# Side-chain swaps in an antibody against an Alcaligenes DUF7832 protein

The target is a DUF7832 domain-containing protein from Alcaligenes, or possibly one domain of it.

Target sequence: MKTHTDPVKYDAVDWHVGGDYPSDLGPQGGRTHIGMYLAWLVEKGLLANAFMDRYPNEVRQCRDHMIKGSQLLQECCDDVLVSEDMSEQGKAFSDFYYDELYLDDYVDTLDDEVLPSIYHVPDDWDSYETLRPVLEQRYQHWRQEQGLDD

The site combines an early stretch of the chain, including K9, W15, H16 and the loop from G18 to Y21, with helices bearing acidic D99, E100 and D104 and hydrophobic L103, V107 and I118.

The binder is an antibody Fv, starting as: VH: EVQLVQSGAEVKKPGESLKISCKGSGYMSRNDIIGWVRQMPGKGLEWMGDIFMFFNNITYSEKFKVQVTISADKSISTAYLQWSSLKASDTAMYYCARIDLNLMEYTAKVLAYWGQGTLVTVSS VL: DIVMTQTPLSLSVTPGQPASISCRSSQSLLYDGTINMLHWYLQKPGQSPQLLIYKASNRASGVPDRFSGSGSGTDFTLKISRVEAEDVGVYYCSQSLTVPPTFGQGTKVEIK

The two are predicted to dock like this:
């Protein structure tokens, strides 16, 4: 069981790219779902101050859709999604959402029966914009349950 | 705390099929990786393979990949190990184990939590 | 596959005395030059294996401090500073650097 203060590793590209991982994809296929979540964290301002201080240009570029969340993940996060890169609220929400619900929402929103696998979801901003309202709804609902709304 | 509960002991004849299960209870992540380990009577431990349950991404030991099928039903937090045609040499204890992803550095597969084991006996 | 070799294969210890188990790998277990992908498990009689030590020297949750791991590269040691009756069982080292993960043959620890 995770505690309030323990570091958490939510996902990593290396967890995906072995075994039956599609042979036609490089590591990029394992970045897509993580990168979209990271891009949303950027948009909501849910990253740690230390992370934003270390990578201010890359965070701004991601917020402005000049680089993808998968690129931010690779270049600034060493292909790992960790609680230490998140704000306290980002960590709290991710503890609730990422492991239990995010991957189902990602699949339900972006999987297509014509794709060979979920790793083949296009890593583009159109796909992100399809996913974003789902993330926003989940976040707003969670905030209401926690009593965090104005 | 995570608890892995395996299906009960099985007594089978050669040629019969079998599917054994490993169900997670307590805190169970959608990113869980469940591995299977064989222990033949009086012998050590052999990793058979594992499954990244949500993505259905399966890694097999070369020794076992044509002998067994690993699968999962993530909606009930359950992994499976299956034989289509058992042999007497399949007589063994079979453990499932959860890889602790917080202890994992890239490729590390640390088997942190173990089920109680399922004894499979295959005799004519 | 990486071969893991344990010595001794059997160890008989007077209660309260130290015990030491060696594990050698056929190639270095260092990941990225810094992390030893070597773990220790204990299988008590009639029980499932349990994680004891991970990444060469880190005790798993709930493991008493009389257990310690050391070593790097290809040579690793598990030490029990004062063996107790509950410490009997078979100890396995394991590597997780490459697929397939592999185990040593086991070291059976008994009380004299």
């Amino acid at each position: 069981m995770k505690t309030h203060t323990d570091p958490v590793k939510y996902d990593a590209v290396d967890w995906h790219v072995g075994g039956d991982y599609p042979s036609d994809l490089g590591p990029q296929g394992g970045r897509t779902h993580i990168g979209m979540y990271l891009a949303w964290l950027v948009e909501k301002g849910l990253l740690a101050n230390a992370f934003m201080d270390r990578y201010p240009n890359e965070v701004r570029q991601c917020r402005d859709h000049m680089i993808k969340g998968s690129q931010l993940l690779q270049e600034c996060c060493d292909d790992v999604l960790v609680s230490e890169d998140m704000s306290e609220q980002g960590k709290a929400f991710s503890d609730f959402y990422y492991d239990e619900l995010y991957l189902d929402d990602y699949v339900d929103t972006l999987d297509d029966e014509v794709l060979p696998s979920i790793y083949h979801v296009p890593d583009d901003w159109d796909s992100y914009e399809t996913l974003r309202p789902v993330l926003e709804q989940r976040y707003q609902h969670w905030r209401q349950e926690q009593g965090l709304d104005d | 705390e995570v608890q892995l509960v395996q299906s009960g002991a099985e007594v089978k004849k050669p040629g019969e099929s079998l599917k054994i299960s490993c169900k997670g209870s307590g805190y169970m992540s959608r990113n869980d990786i469940i591995g299977w380990v064989r222990q033949m009577p009086g012998k050590g431990l052999e990793w058979m393979g594992d499954i990244f349950m949500f993505f259905n991404n399966i890694t097999y030991s070369e020794k076992f990949k044509v002998q067994v099928t690993i699968s999962a039903d993530k909606s009930i937090s359950t992994a499976y190990l299956q034989w289509s045609s058992l042999k007497a040499s399949d007589t063994a204890m079979y453990y499932c184990a959860r890889i602790d992803l917080n202890l994992m550095e890239y490729t590390a597969k640390v088997l942190a939590y173990w089920g109680q084991g399922t004894l499979v006996t295959v005799s004519s | 596959d990486i071969v893991m070799t344990q010595t001794p294969l059997s160890l008989s210890v007077t209660p309260g005395q130290p015990a030491s188990i060696s594990c050698r790998s056929s190639q270095s277990l260092l990941y990225d030059g810094t992390i030893n992908m070597l773990h220790w498990y204990l299988q008590k009689p009639g029980q499932s294996p349990q994680l004891l030590i991970y990444k060469a020297s880190n005790r798993a949750s709930g493991v008493p401090d009389r257990f310690s791991g050391s070593g790097s590269g290809t040579d690793f040691t598990l030490k029990i500073s004062r063996v107790e009756a509950e410490d009997v069982g078979v100890y396995y080292c394991s590597q997780s650097l490459t697929v397939p993960p592999t185990f040593g043959q086991g070291t059976k620890v008994e009380i004299k």

H: and L: mark its heavy and light chains, each numbered sequentially, and unprefixed residues are the target's. The parent is the best design so far. All structures and outcomes here are computed predictions, so experiments might show something different.

1. The first trial pairs H:N31W with H:F55Q. In CDR-H1, H:N31 hydrogen-bonds to the Y10 backbone, while in CDR-H2, H:F55 nestles among H16, H33, L103, I118 and Y119. Is the variant a tighter or a looser binder than the parent? Far looser, by prediction. No reliable pose emerges, so we can only suspect crowding by tryptophan, lost aromatic packing, or both.

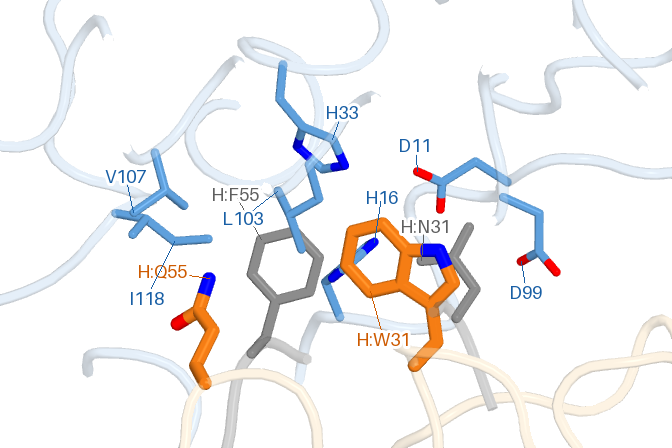
H:N31W and H:F55Q near D11, H16, H33 and L103, with old side chains gray, new ones orange and target residues blue. Each close-up shows one of several predicted models, with close polar atoms joined by dashes; the text follows the consensus of the predictions, so the two can differ.

2. H:R30 lies against E100 and forms a salt bridge with D104, and H:N57 hydrogen-bonds to the backbone of H16, G18, D20 and Y21. Do H:R30Y and H:N57H make the binder stickier? No, it is predicted to be much less sticky. Its placement is uncertain, but tyrosine lacks the positive charge, and histidine may fit the loop less well than a small amide.

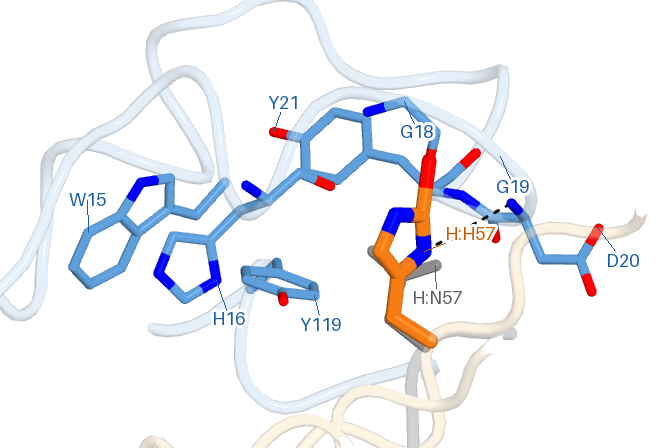
H:N57H beside H16 and the loop from G18 to Y21.

3. Now H:N57W replaces that same loop-binding asparagine, and H:L101I alters a CDR-H3 leucine resting on W15. Tighter or looser? Much looser, as modelled. There is no trustworthy structure to inspect, though the bulky indole may crowd the loop, and isoleucine's branching could disturb packing on W15.

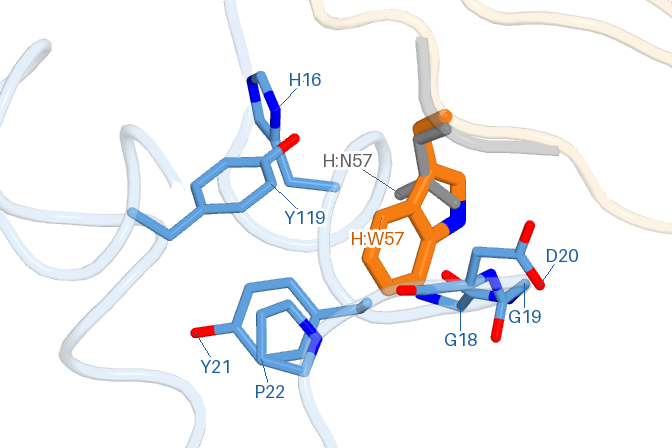
H:N57W, overlaid on the parent's pose, near H16, G19, D20 and Y21.

4. H:N102, in CDR-H3, hydrogen-bonds to the K9 backbone. What should we expect from H:N102V alone? It is expected to diminish binding greatly. The new contacts cannot be assigned, but valine's side chain makes no hydrogen bonds, which plausibly accounts for the loss.

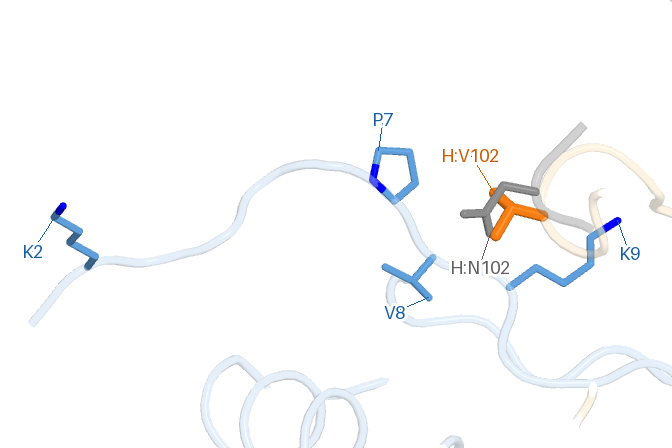
H:N102V with P7, V8 and K9.

5. Take H:F55S and H:N102E, which replace the ring lying among H16, L103 and their neighbours, and the amide bonded to K9. Does this variant hold more tightly or more loosely than the parent? More loosely, the prediction says. With no settled pose, the reasons are conjecture: serine fills little of the ring's space, and charged glutamate cannot donate a hydrogen bond.

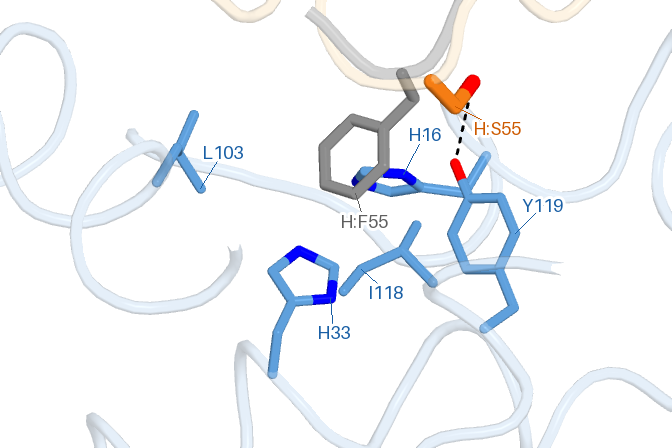
H:F55S among H16, H33, L103, I118 and Y119.

6. H:F54, in CDR-H2, covers L103, D104 and V107 on a target helix. Does H:F54R make the binder stickier? No, modelled binding falls sharply. Arginine might seem a partner for D104, but no dependable pose appears. This patch probably needs a broad nonpolar face more than an opposite charge.

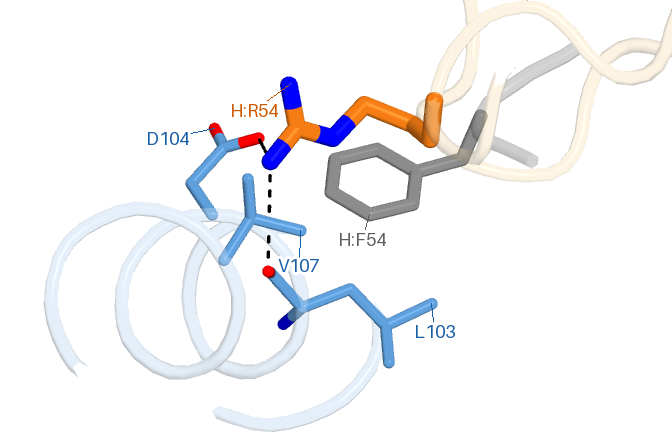
H:F54R facing L103, D104 and V107.

7. H:N102Q lengthens the side chain bonded to the K9 backbone by one methylene. Tighter or looser binding? Far tighter, by prediction, and this variant becomes the parent. Glutamine retains the hydrogen bond and also leans against K9. The likely advantage is extra reach with the same amide chemistry, which neither valine nor glutamate offers.

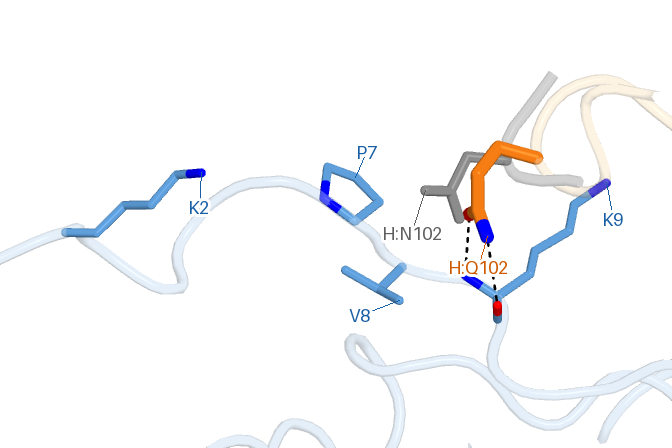
H:N102Q with P7, V8 and K9.

8. H:F52, in CDR-H2, contacts W15 and H16, and H:Q102 now holds K9. What is the expected effect of H:F52I with H:Q102H? Binding is expected to drop steeply. The complex is too uncertain to read. Histidine may miss glutamine's bonding geometry, or isoleucine may sit poorly in place of the ring.

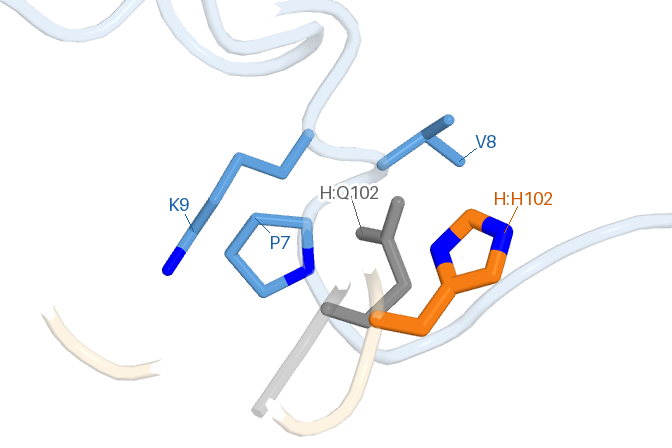
H:Q102H near P7, V8 and K9.

9. Consider H:F52L, again replacing the ring on W15 and H16, with H:Y106G, removing a CDR-H3 tyrosine that only grazes D14 in the parent. Is this a tighter or a looser binder? Tighter, as computed, and both swaps carry forward. Leucine keeps the H16 contact but loses W15, while glycine still skims D14. Elsewhere, H:Y27 meets E100, H:R30 gains packing on L103 and a backbone-to-backbone hydrogen bond with D99, and H:N31 loses a hydrogen bond to D99. The benefit may come from CDR-H1 resettling, but neither swap can take sole credit.

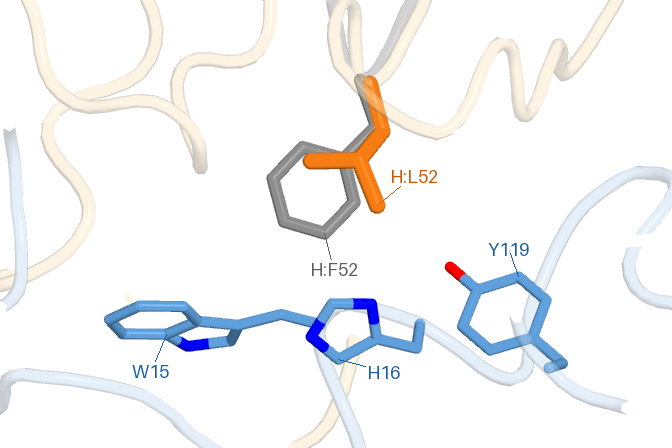
H:F52L beside W15, H16 and Y119.

10. H:M28 only brushes E100, and H:M53 has no lasting contact with the target. Do H:M28T and H:M53I make the binder stickier? Yes, it is predicted to be stickier, and the parent takes both. Threonine settles against E100 as H:Y27 lets go of it, and isoleucine still has no steady partner. A better fit at E100 or an indirect effect on CDR-H2 is possible, but the contacts do not clearly explain the gain.

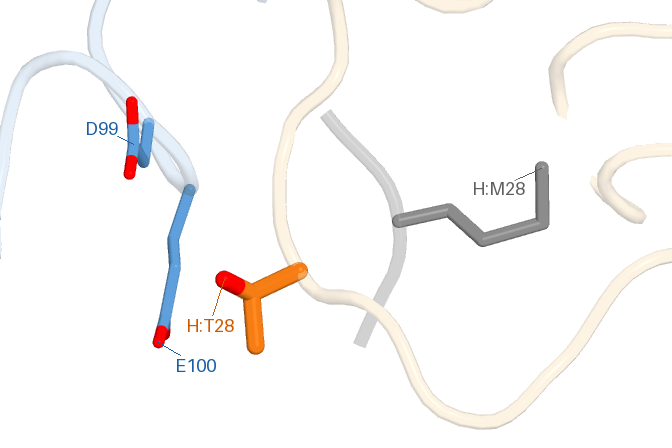
H:M28T next to D99 and E100.

11. H:T28 rests on E100, and H:S29 on D99. Tighter or looser after H:T28S and H:S29D? Neither, really: predicted binding is about the same, and the parent stays. Both contacts persist, with serine adding a hydrogen bond to E100 and aspartate bringing a like charge close to D99. Perhaps the two effects cancel.

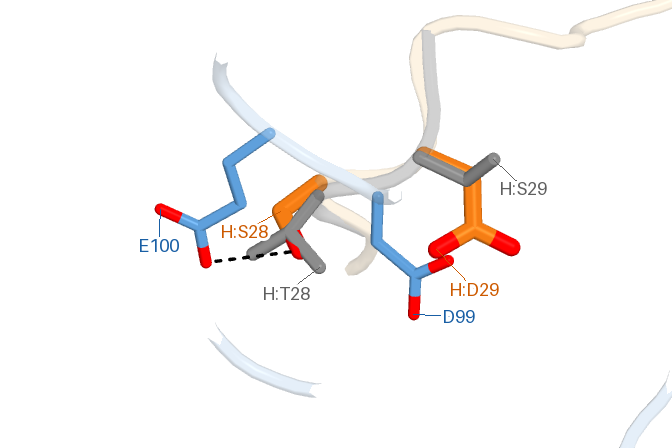
H:T28S and H:S29D alongside D99 and E100.

12. H:F54 spans L103, D104 and V107, while H:T107 in CDR-H3 touches D14. What do we expect of H:F54H with H:T107Y? They are expected to weaken binding greatly. Histidine stays on L103 and D104, hydrogen-bonding to the latter, but loses V107, and tyrosine reaches both D14 and V17. Poorer hydrophobic cover would agree with trial 6, although the tyrosine may share the blame.

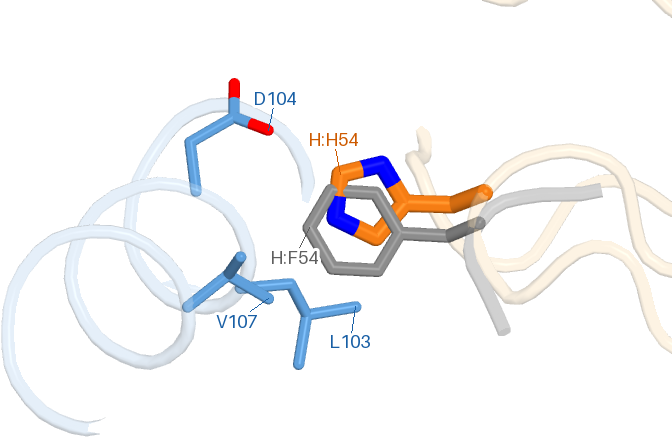
H:F54H facing L103, D104 and V107.

13. This trial combines H:T28S, at the E100 contact, with H:R30Y. The arginine touches E100 and L103, pairs with D104 and bonds backbone to backbone with D99. Is the variant tighter or looser than the parent? Looser, by prediction. Serine still meets E100, and tyrosine lies on D99 and L103, but the salt bridge and backbone bond are gone. Their loss is the likelier cause, since H:T28S appears tolerated in trial 11.

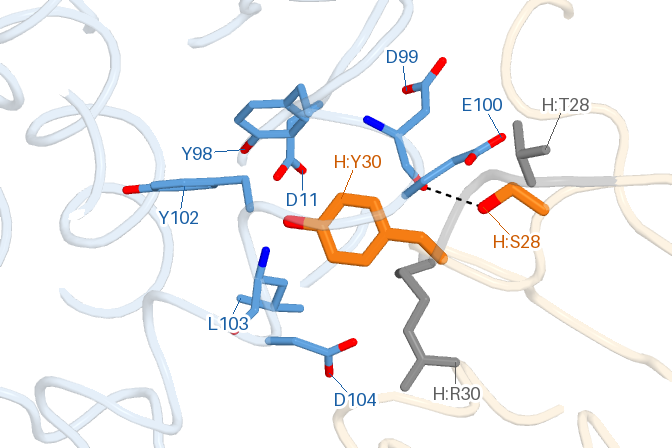
H:R30Y and H:T28S near D99, E100, L103 and D104.

14. H:T28 sits against E100, and H:N31 touches W15 while hydrogen-bonding to D11 and the Y10 backbone. Do H:T28Q and H:N31R make the binder stickier? No, far less sticky, as modelled. Glutamine hardly reaches E100. Arginine keeps the Y10 bond, packs against Y10, W15 and L103 and forms a salt bridge with D99, but drops the D11 bond. Meanwhile H:Q102 picks up K2. The losses at D11 and E100, or the cost of housing longer side chains, may outweigh these additions.

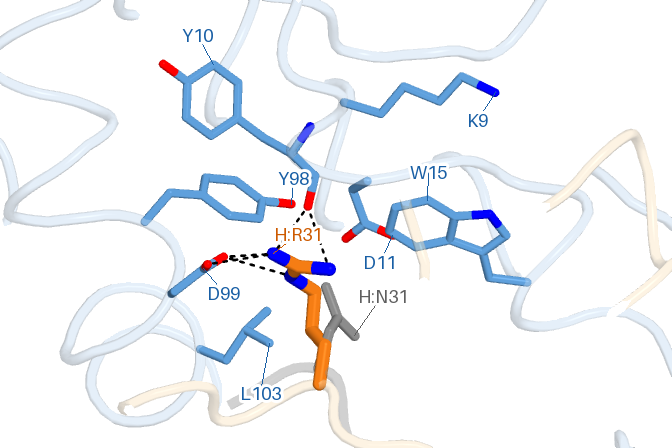
H:N31R among Y10, D11, W15, D99 and L103.

The best design overall comes from trial 10. It carries H:M28T, H:F52L, H:M53I, H:N102Q and H:Y106G, and is predicted to bind far better than the start, through a confidently modelled interface.

Final sequence: VH: EVQLVQSGAEVKKPGESLKISCKGSGYTSRNDIIGWVRQMPGKGLEWMGDILIFFNNITYSEKFKVQVTISADKSISTAYLQWSSLKASDTAMYYCARIDLQLMEGTAKVLAYWGQGTLVTVSS VL: DIVMTQTPLSLSVTPGQPASISCRSSQSLLYDGTINMLHWYLQKPGQSPQLLIYKASNRASGVPDRFSGSGSGTDFTLKISRVEAEDVGVYYCSQSLTVPPTFGQGTKVEIK

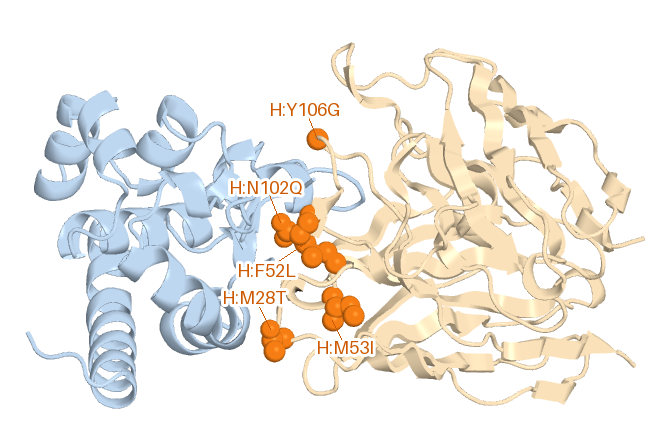
The final complex, with the target pale blue, the binder pale orange and side chains that differ from the start as orange spheres.

So what does this target want? The predictions favor a heavy-chain interface with nonpolar rings at H:F54 and H:F55 over the patch around L103, and a positive charge at H:R30 facing D104. They favor amides against the target's backbone: short ones at H:N31 and H:N57, and the longer H:Q102 at K9. H:L101 and H:M104 supply hydrophobic packing on W15. Also favored, as pairs, are H:L52 with H:G106, and H:T28 with H:I53.

The predictions argue against polar replacements for the two rings, bulky replacements for the short amides, and giving up the D104 salt bridge or the amide at K9, even when new contacts come in exchange. The evidence is firmest for H:F54 and H:Q102, the only positions swapped alone.